Interviewer: The target is dynein light chain: MNSESKPILKASDISDKLREEIFQITQQAISSNELERDMASTIKKQLDTQFGPTWHVIVGKNFGSYVTHEKGYFLYFYIGPLAFLVFKTA

The starting nanobody is: QVQLQESGGGLVQPGGSLRLSCAASGFTLSERTMRWYRQAPGEEREFVAFIQSRYGITNYADSVKGRFTISRDNGKNTLYLQMNSLKPEDTAVYFCVATDSSGRQSWGQGTQVTVSS

In silico complex, binder last:
């Protein structure tokens, strides 16, 4: 099976358009960073700039989470072995 | 000294296939994000695909999704691009690119791919 590493959606409360934009930003962060923390920082900063503050990003292989987020601004997905938790607060 | 040597280009009919290779020396392939770019005459270089250093996450330009596959063989320190269902618009010089931890890029000399009937 010769497929690219597609995002695997786990949970969301987000528009289709914003979801696809976050996926693109995430792929760029993956390509330019080796470490999970640097990926998270890159994604967070770009989202704050492009869509306004305040975004939060967690990147890792295996973690539990439970967060409060602004309605319409929550996305949890995998790309390859990495989980990405992306959400906005007021 | 980092060196990248592409090979496997050539002339192929539309619908055909080619496999490009990029032999790397002076670094371990899996420690750097590797990319393919292409450049048609008179055009700017266009991103084709990447394979991420640590996790091997891959991504492709929309124009090649489903037709091209990036891969690597760490035992041979070689990057590959499998190109299927080739179209005339895929005609270009294809470049192998390595990006180190500081963001510095090393480019190969390129290999010509020509798709014509």
């Amino acid at each position: 099976m010769n497929s690219e590493s597609k995002p695997i959606l786990k949970a969301s409360d987000i528009s289709d358009k914003l979801r696809e934009e976050i996926f693109q930003i995430t792929q760029q962060a993956i390509s330019s960073n080796e470490l999970e923390r640097d990926m998270a920082s890159t994604i967070k900063k770009q989202l704050d700039t492009q869509f306004g503050p305040t975004w939060h990003v967690i990147v890792g292989k295996n973690f539990g989470s439970y967060v409060t987020h602004e309605k319409g601004y929550f996305l949890y997905f995998y790309i390859g072995p990495l989980a990405f938790l992306v959400f906005k607060t007021a | 000294q980092v060196q990248l040597q592409e090979s496997g280009g050539g002339l192929v009919q539309p619908g055909g296939s080619l496999r490009l290779s990029c032999a790397a020396s002076g670094f371990t392939l899996s420690e750097r994000t590797m990319r393919w770019y292409r450049q048609a005459p008179g055009e700017e270089r266009e991103f084709v695909a990447f394979i991420q250093s640590r996790y091997g996450i891959t991504n492709y330009a929309d124009s090649v999704k489903g037709r091209f596959t990036i891969s690597r063989d760490n035992g041979k320190n070689t990057l590959y691009l499998q190109m299927n269902s080739l179209k005339p618009e895929d005609t270009a010089v294809y470049f192998c690119v390595a990006t180190d931890s500081s963001g510095r890029q090393s480019w190969g000399q390129g290999t010509q791919v020509t798709v014509s009937s």

Designer: All structures and binding outcomes here are computed predictions, and none has been measured.

Interviewer: Numbering each chain sequentially, what does T to N at binder position 58 do to binding?

Designer: Predicted binding is about the same. In CDR2, both threonine and asparagine hydrogen-bond to target S5 through backbone and side chain, so one small polar residue seems to substitute for the other. T58 stays.

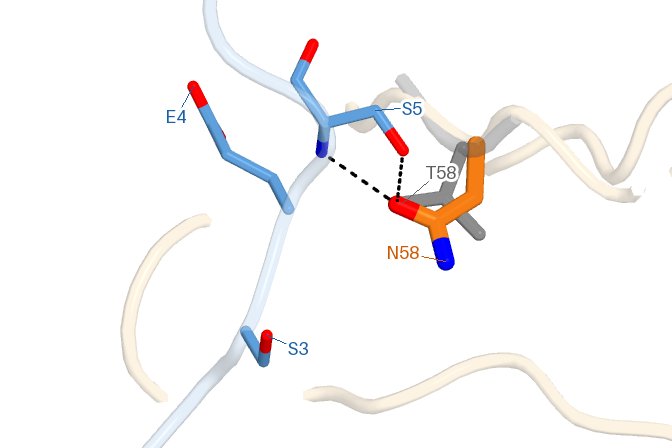
T to N at position 58 beside target S3, E4 and S5, with the old side chain gray, the new one orange and target residues blue. These views use one predicted model apiece and draw its polar contacts as dashes; a bond that most other predictions lack is treated as absent in the text.

Interviewer: Should I worry about combining E to D at position 31, T to V at 58, N to F at 59 and T to H at 99?

Designer: No, binding should improve, and this becomes the best design so far. V58 keeps its backbone bonds to target S5 and trades its side-chain bonds for packing against target N2 and E4. F59 retains contact with target Q27 and adds E4 and I79. Binder framework residues Y60 and I70 gain hydrogen bonds to the target's N-terminal tail.

D31 only grazes target E34 and H99 has no stable contact, so the added CDR2 packing is a plausible cause, though no mutation is isolated.

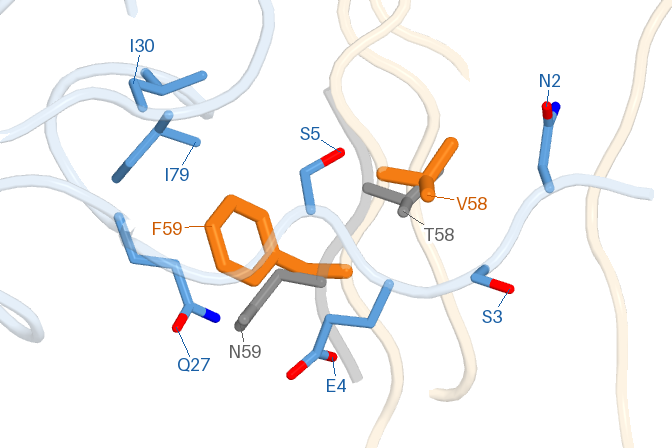
T to V at position 58 and N to F at 59, near target N2 to S5, Q27 and I79.

Interviewer: Is Q to N at position 52, with S to A at 53, V to T at 58 and F to N at 59, likely to be harmful?

Designer: Yes, it is predicted to be very harmful, and is dropped. The variant has no reliable placement on the target, so its contacts are unknown. It reverses the hydrophobic changes at 58 and 59 and shortens Q52, which touched target I30 and N33. The blame cannot be apportioned.

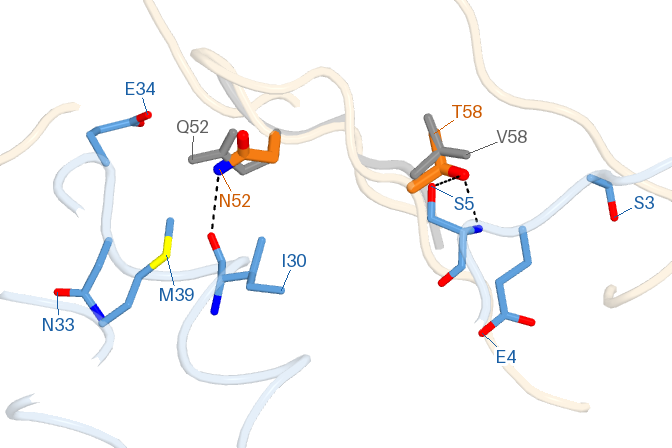
V to T at position 58 and Q to N at 52, near target S5, I30 and N33.

Interviewer: Imagine the best design so far with D to Y at position 31, S to N at 53, Y to R at 55 and F to L at 59. How would affinity compare?

Designer: Predicted affinity is far lower, with no convincing bound arrangement. Binder Y55 had hydrogen-bonded to target E36 and rested against M39, K61, P81 and L82. Flexible, charged arginine may suit that partly nonpolar patch poorly, but the other mutations could contribute.

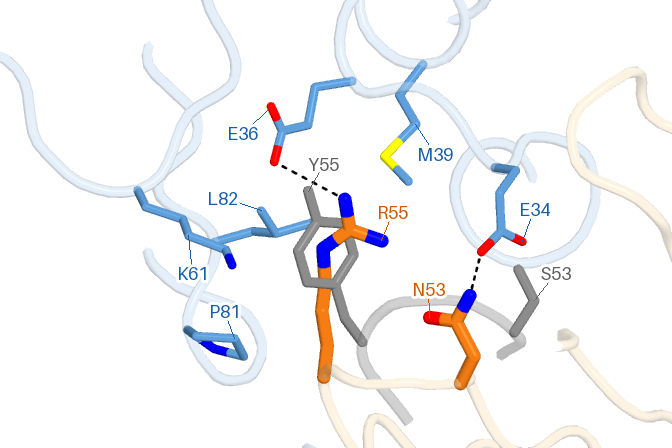
Y to R at position 55 and S to N at 53, near target E34, E36, K61 and P81.

Interviewer: Does it hurt to combine D to Y at position 31, Y to V at 55, V to P at 58 and F to I at 59?

Designer: Yes, predicted binding suffers badly, and no dependable complex emerges. The aromatic rings at 55 and 59 disappear, and proline lacks a backbone NH, which could disrupt pairing with target S5. Any of these might matter.

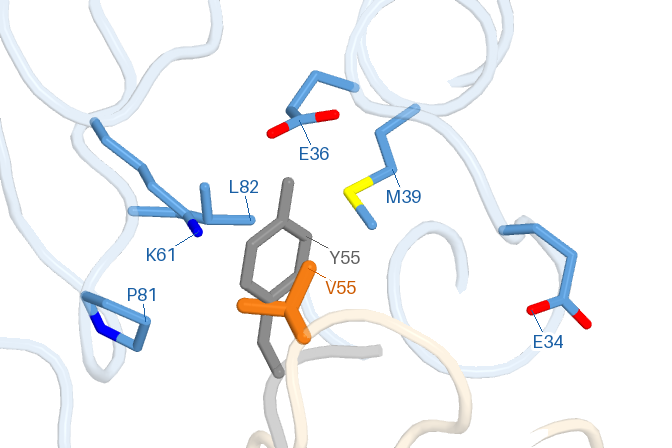
Y to V at position 55, near target E36, M39, K61, P81 and L82.

Interviewer: Will the target be bound less tightly after R to Y at position 35?

Designer: No, about equally tightly in the prediction, so R35 stays. This CDR1 arginine hydrogen-bonds to the backbone and side chain of target S31. Tyrosine keeps only the side-chain bond, suggesting the other is dispensable.

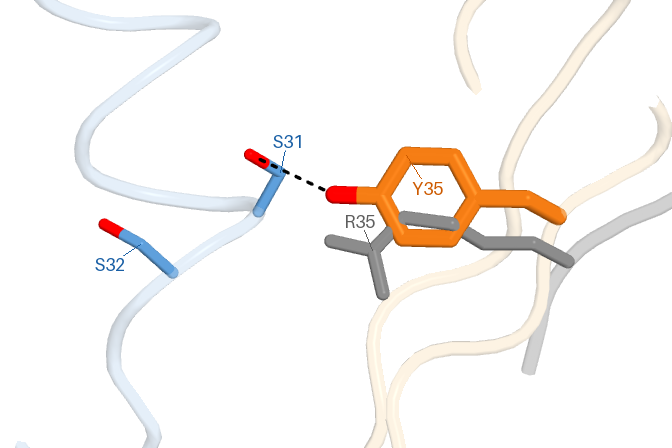
R to Y at position 35, beside target S31 and S32.

Interviewer: Summarise the effect of R to Y at position 35 together with I to Q at 51, R to V at 54 and V to Q at 58.

Designer: Reduced binding is predicted. Q58 keeps the backbone pairing with target S5 and gains a bond to S3, but loses valine's packing on N2 and E4. Binder Y60, T69 and I70 also lose contacts with target N2. A looser hold on the tail may explain the decline, though the mutations are not separated.

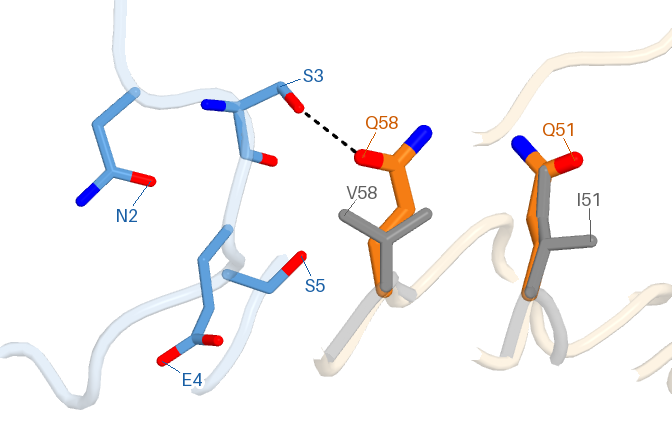
V to Q at position 58 and I to Q at 51, beside target N2 to S5.

Interviewer: I'm worried F to G at position 59 might wreck binding. Should I be?

Designer: Binding is predicted to worsen, yes. The ring lay against target E4, Q27 and I79, whereas glycine makes no lasting contact, and binder Y60 loses its backbone bond to target E4. Phenylalanine probably supplies packing and may steady the neighbouring backbone, so it stays.

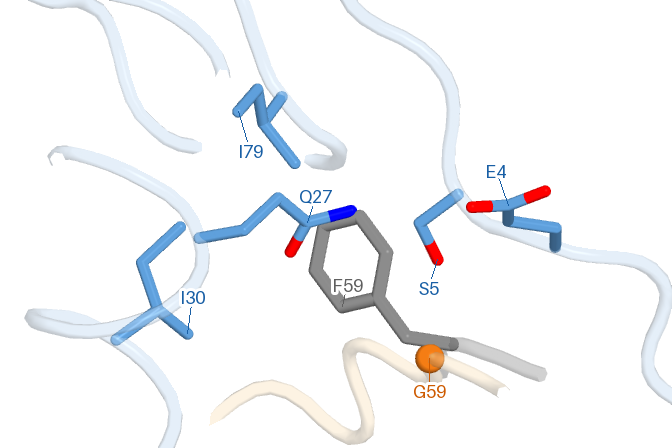
F to G at position 59, near target E4, Q27, I30 and I79.

Interviewer: Is R to L at position 35 likely to be harmful?

Designer: No, it is predicted to be neutral, and is not carried forward. Leucine loses arginine's bonds to target S31 altogether. Binder F50 gains contact with target I30, while V58 loses contact with target E4. As with tyrosine, the hydrogen bonds at 35 appear to contribute little overall.

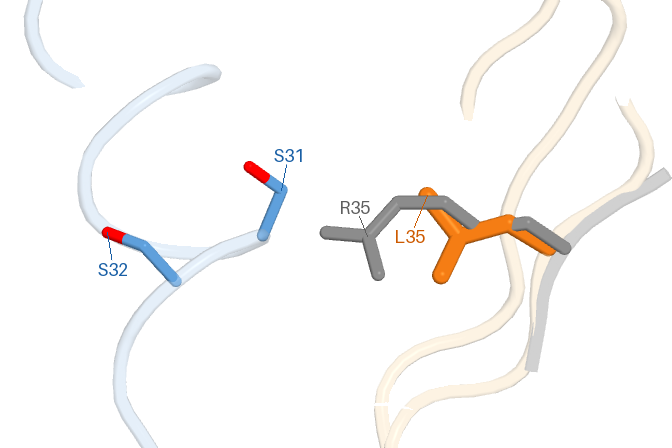
R to L at position 35, beside target S31 and S32.

Interviewer: Suppose the only mutation is T to Y at position 33. How does affinity compare?

Designer: Computed affinity is comparable, so threonine stays. It only brushes target S31, while tyrosine lies against target E34. However, binder Q52 loses its contacts with target I30 and N33, and binder R35 loses a bond to S31. Gains and losses may cancel.

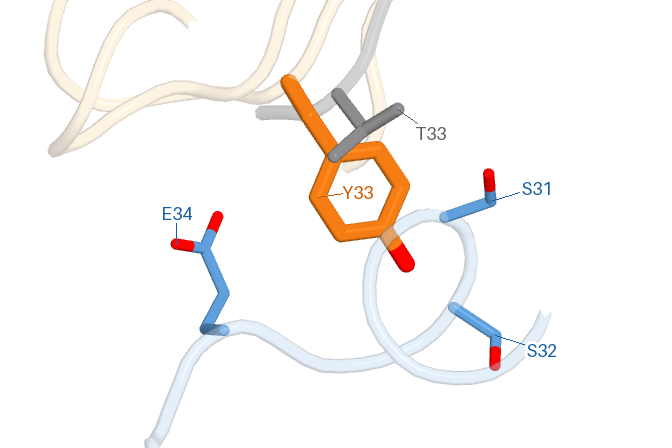
T to Y at position 33, near target S31, S32 and E34.

Interviewer: Does T to N at position 33 hurt binding?

Designer: No, it is predicted to help, giving a new best design so far. The binder's asparagine hydrogen-bonds to the backbone of target S31 and N33, where a helix gives way to a loop. A compact amide plausibly suits the exposed backbone there better than threonine or bulky tyrosine.

Binder F50 and F59 also gain packing on target I30, although R35 and Q52 give up hydrogen bonds and Y55 loses contact with target M39.

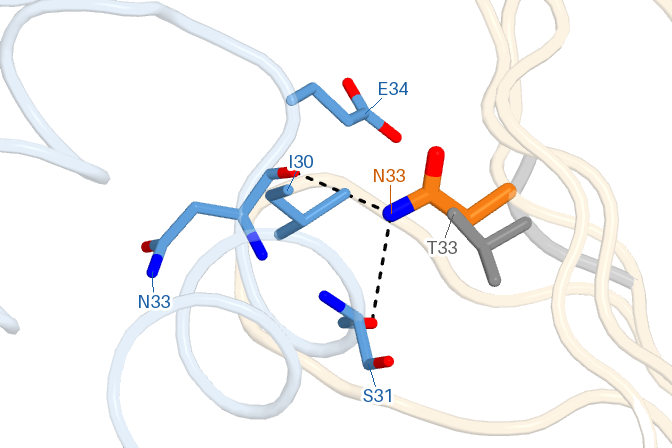
T to N at position 33, near target I30, S31, N33 and E34.

Interviewer: Will binding be looser after R to K at position 32, N to Y at 33, Y to M at 55 and I to S at 57?

Designer: Yes, far looser in the prediction, with no trustworthy bound structure. The variant removes the amide at 33, the ring at 55 and an isoleucine that nestled against target S5, I30, I79 and L82. Small, polar serine probably covers that largely hydrophobic surface poorly, but its share of the loss is unknown.

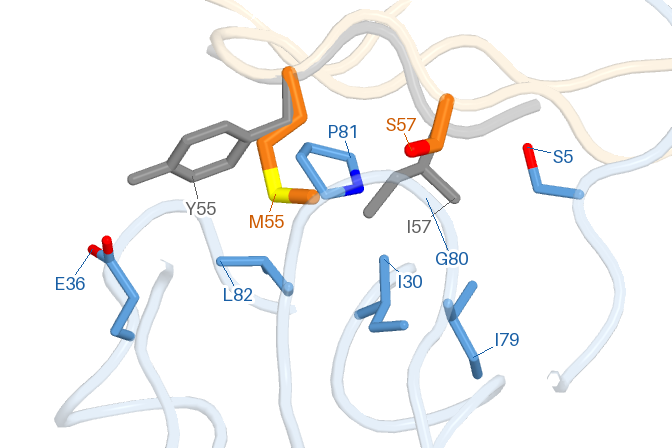
I to S at position 57 and Y to M at 55, laid onto the earlier design's pose, near target I30, E36, I79 and L82.

Interviewer: What follows from R to H at position 32, Y to V at 55, V to F at 58 and F to V at 59?

Designer: Greatly reduced predicted binding. Of tyrosine's contacts, V55 keeps only target P81. V59 touches target S31 instead of Q27, I30 and I79, and binder Q52 and I57 also lose I30. F58 preserves the backbone pairing with target S5. Binder N33 and R35 gain polar contacts with target E34, which apparently cannot offset the lost packing.

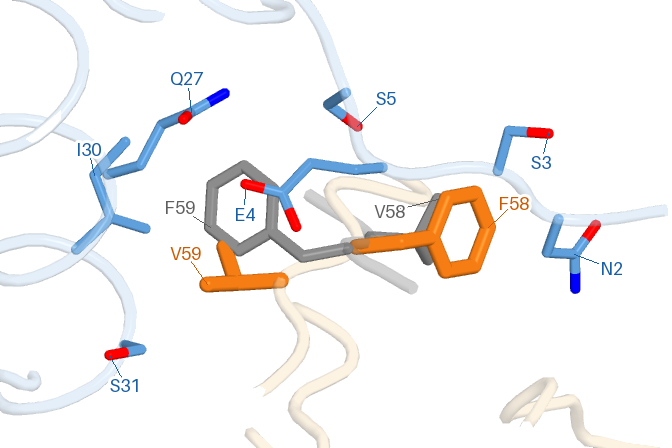
V to F at position 58 and F to V at 59, near target N2, S5, Q27, I30 and S31.

Interviewer: Should I be concerned about Q to R at position 52, R to N at 54, F to Y at 59 and H to N at 99?

Designer: Yes, binding is expected to fall sharply, and the variant cannot be placed reliably. Asparagine cannot keep R54's salt bridge to target E36, while arginine at 52 and a hydroxyl at 59 might crowd target I30, which both earlier residues touched. Without new contacts, that remains conjecture.

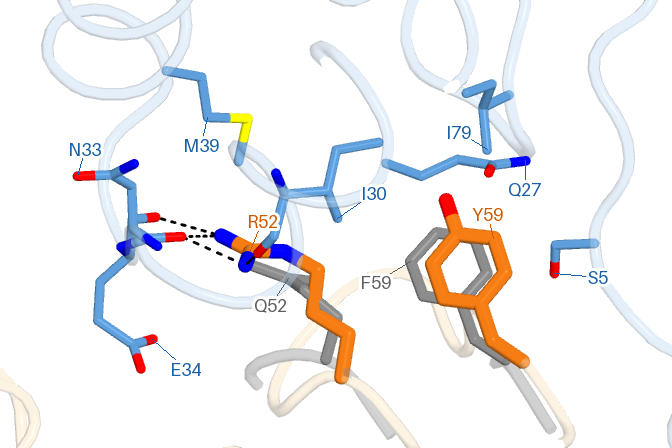
F to Y at position 59 and Q to R at 52, near target Q27, I30, E34 and I79.

Interviewer: Is F to Y at position 50 likely to do harm?

Designer: Yes, modelled binding is weaker, so F50 stays. Phenylalanine sits against target I30 and S31. Tyrosine keeps the S31 contact but exchanges packing on I30 for a bond to its backbone. That bond may not repay the cost of taking a hydroxyl out of water.

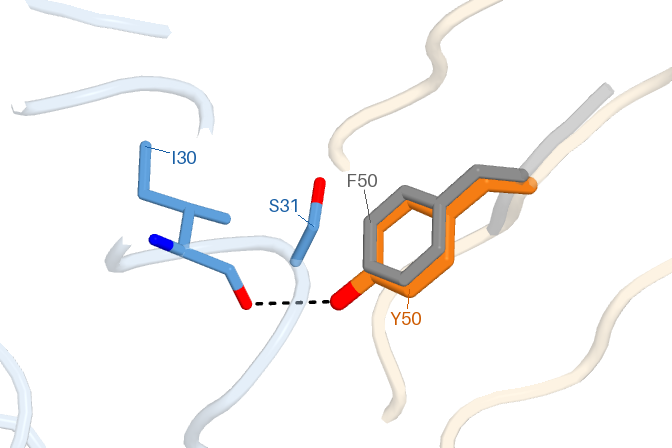
F to Y at position 50, beside target I30 and S31.

Interviewer: Picture Q to N at position 52, S to G at 101, S to K at 102 and Q to L at 105. How would affinity compare?

Designer: Predicted affinity is higher, and these mutations are kept. Q52 had packed on target I30 and bonded to the E34 backbone, whereas N52 only skims the surface. Binder N33 gains bonds to target I30 and E34, while F59 loses target I79.

In CDR3, position 101 still only grazes target E34, and 102 and 105 have no stable contact before or after. The shorter residue at 52 may let binder N33 settle in, but no mutation can be credited alone.

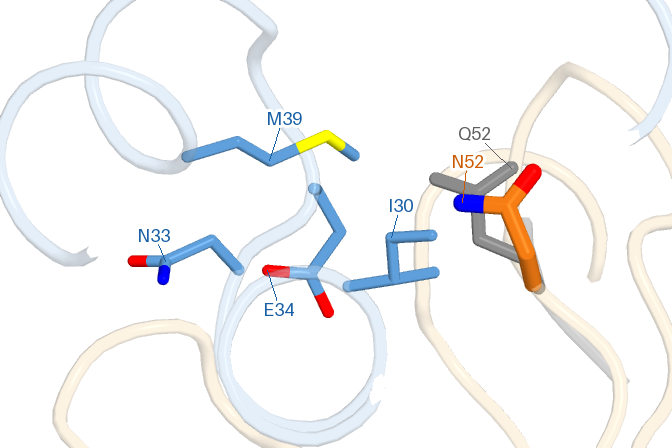
Q to N at position 52, near target I30, N33, E34 and M39.

Interviewer: Which design is best overall?

Designer: That last variant, with a confidently modelled interface and far better predicted binding than the start. It carries D31, N33, N52, V58, F59, H99, G101, K102 and L105. Its sequence is: QVQLQESGGGLVQPGGSLRLSCAASGFTLSDRNMRWYRQAPGEEREFVAFINSRYGIVFYADSVKGRFTISRDNGKNTLYLQMNSLKPEDTAVYFCVAHDGKGRLSWGQGTQVTVSS

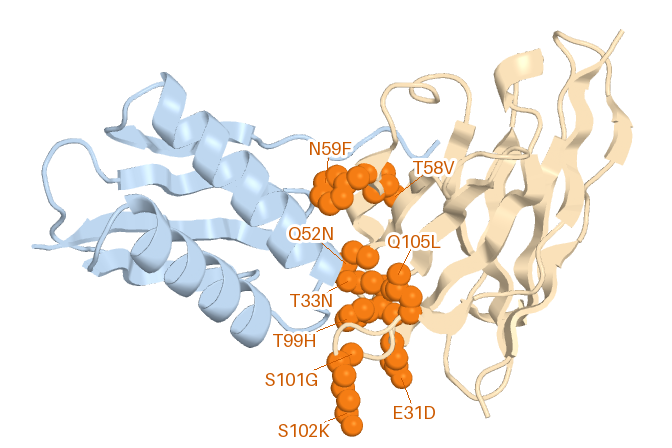
The final complex, with the target pale blue, the binder pale orange and side chains that differ from the start as orange spheres.

Interviewer: What does this target want from a binder?

Designer: The predictions favor a largely hydrophobic CDR2: phenylalanines at 50 and 59 around target I30, isoleucine at 57 against target I79 and L82, and tyrosine at 55 bonding to target E36 and covering P81. Support for 55 and 57 comes only from contacts and combined mutations.

They also favor asparagine at binder 33 to bond with the target's helix end, and backbone pairing between binder 58 and target S5, with valine there and framework residues holding the tail. Binder position 35 is tolerant. They disfavor removing the ring at 59, adding a hydroxyl at 50, and combinations that replace Y55 or put proline at 58.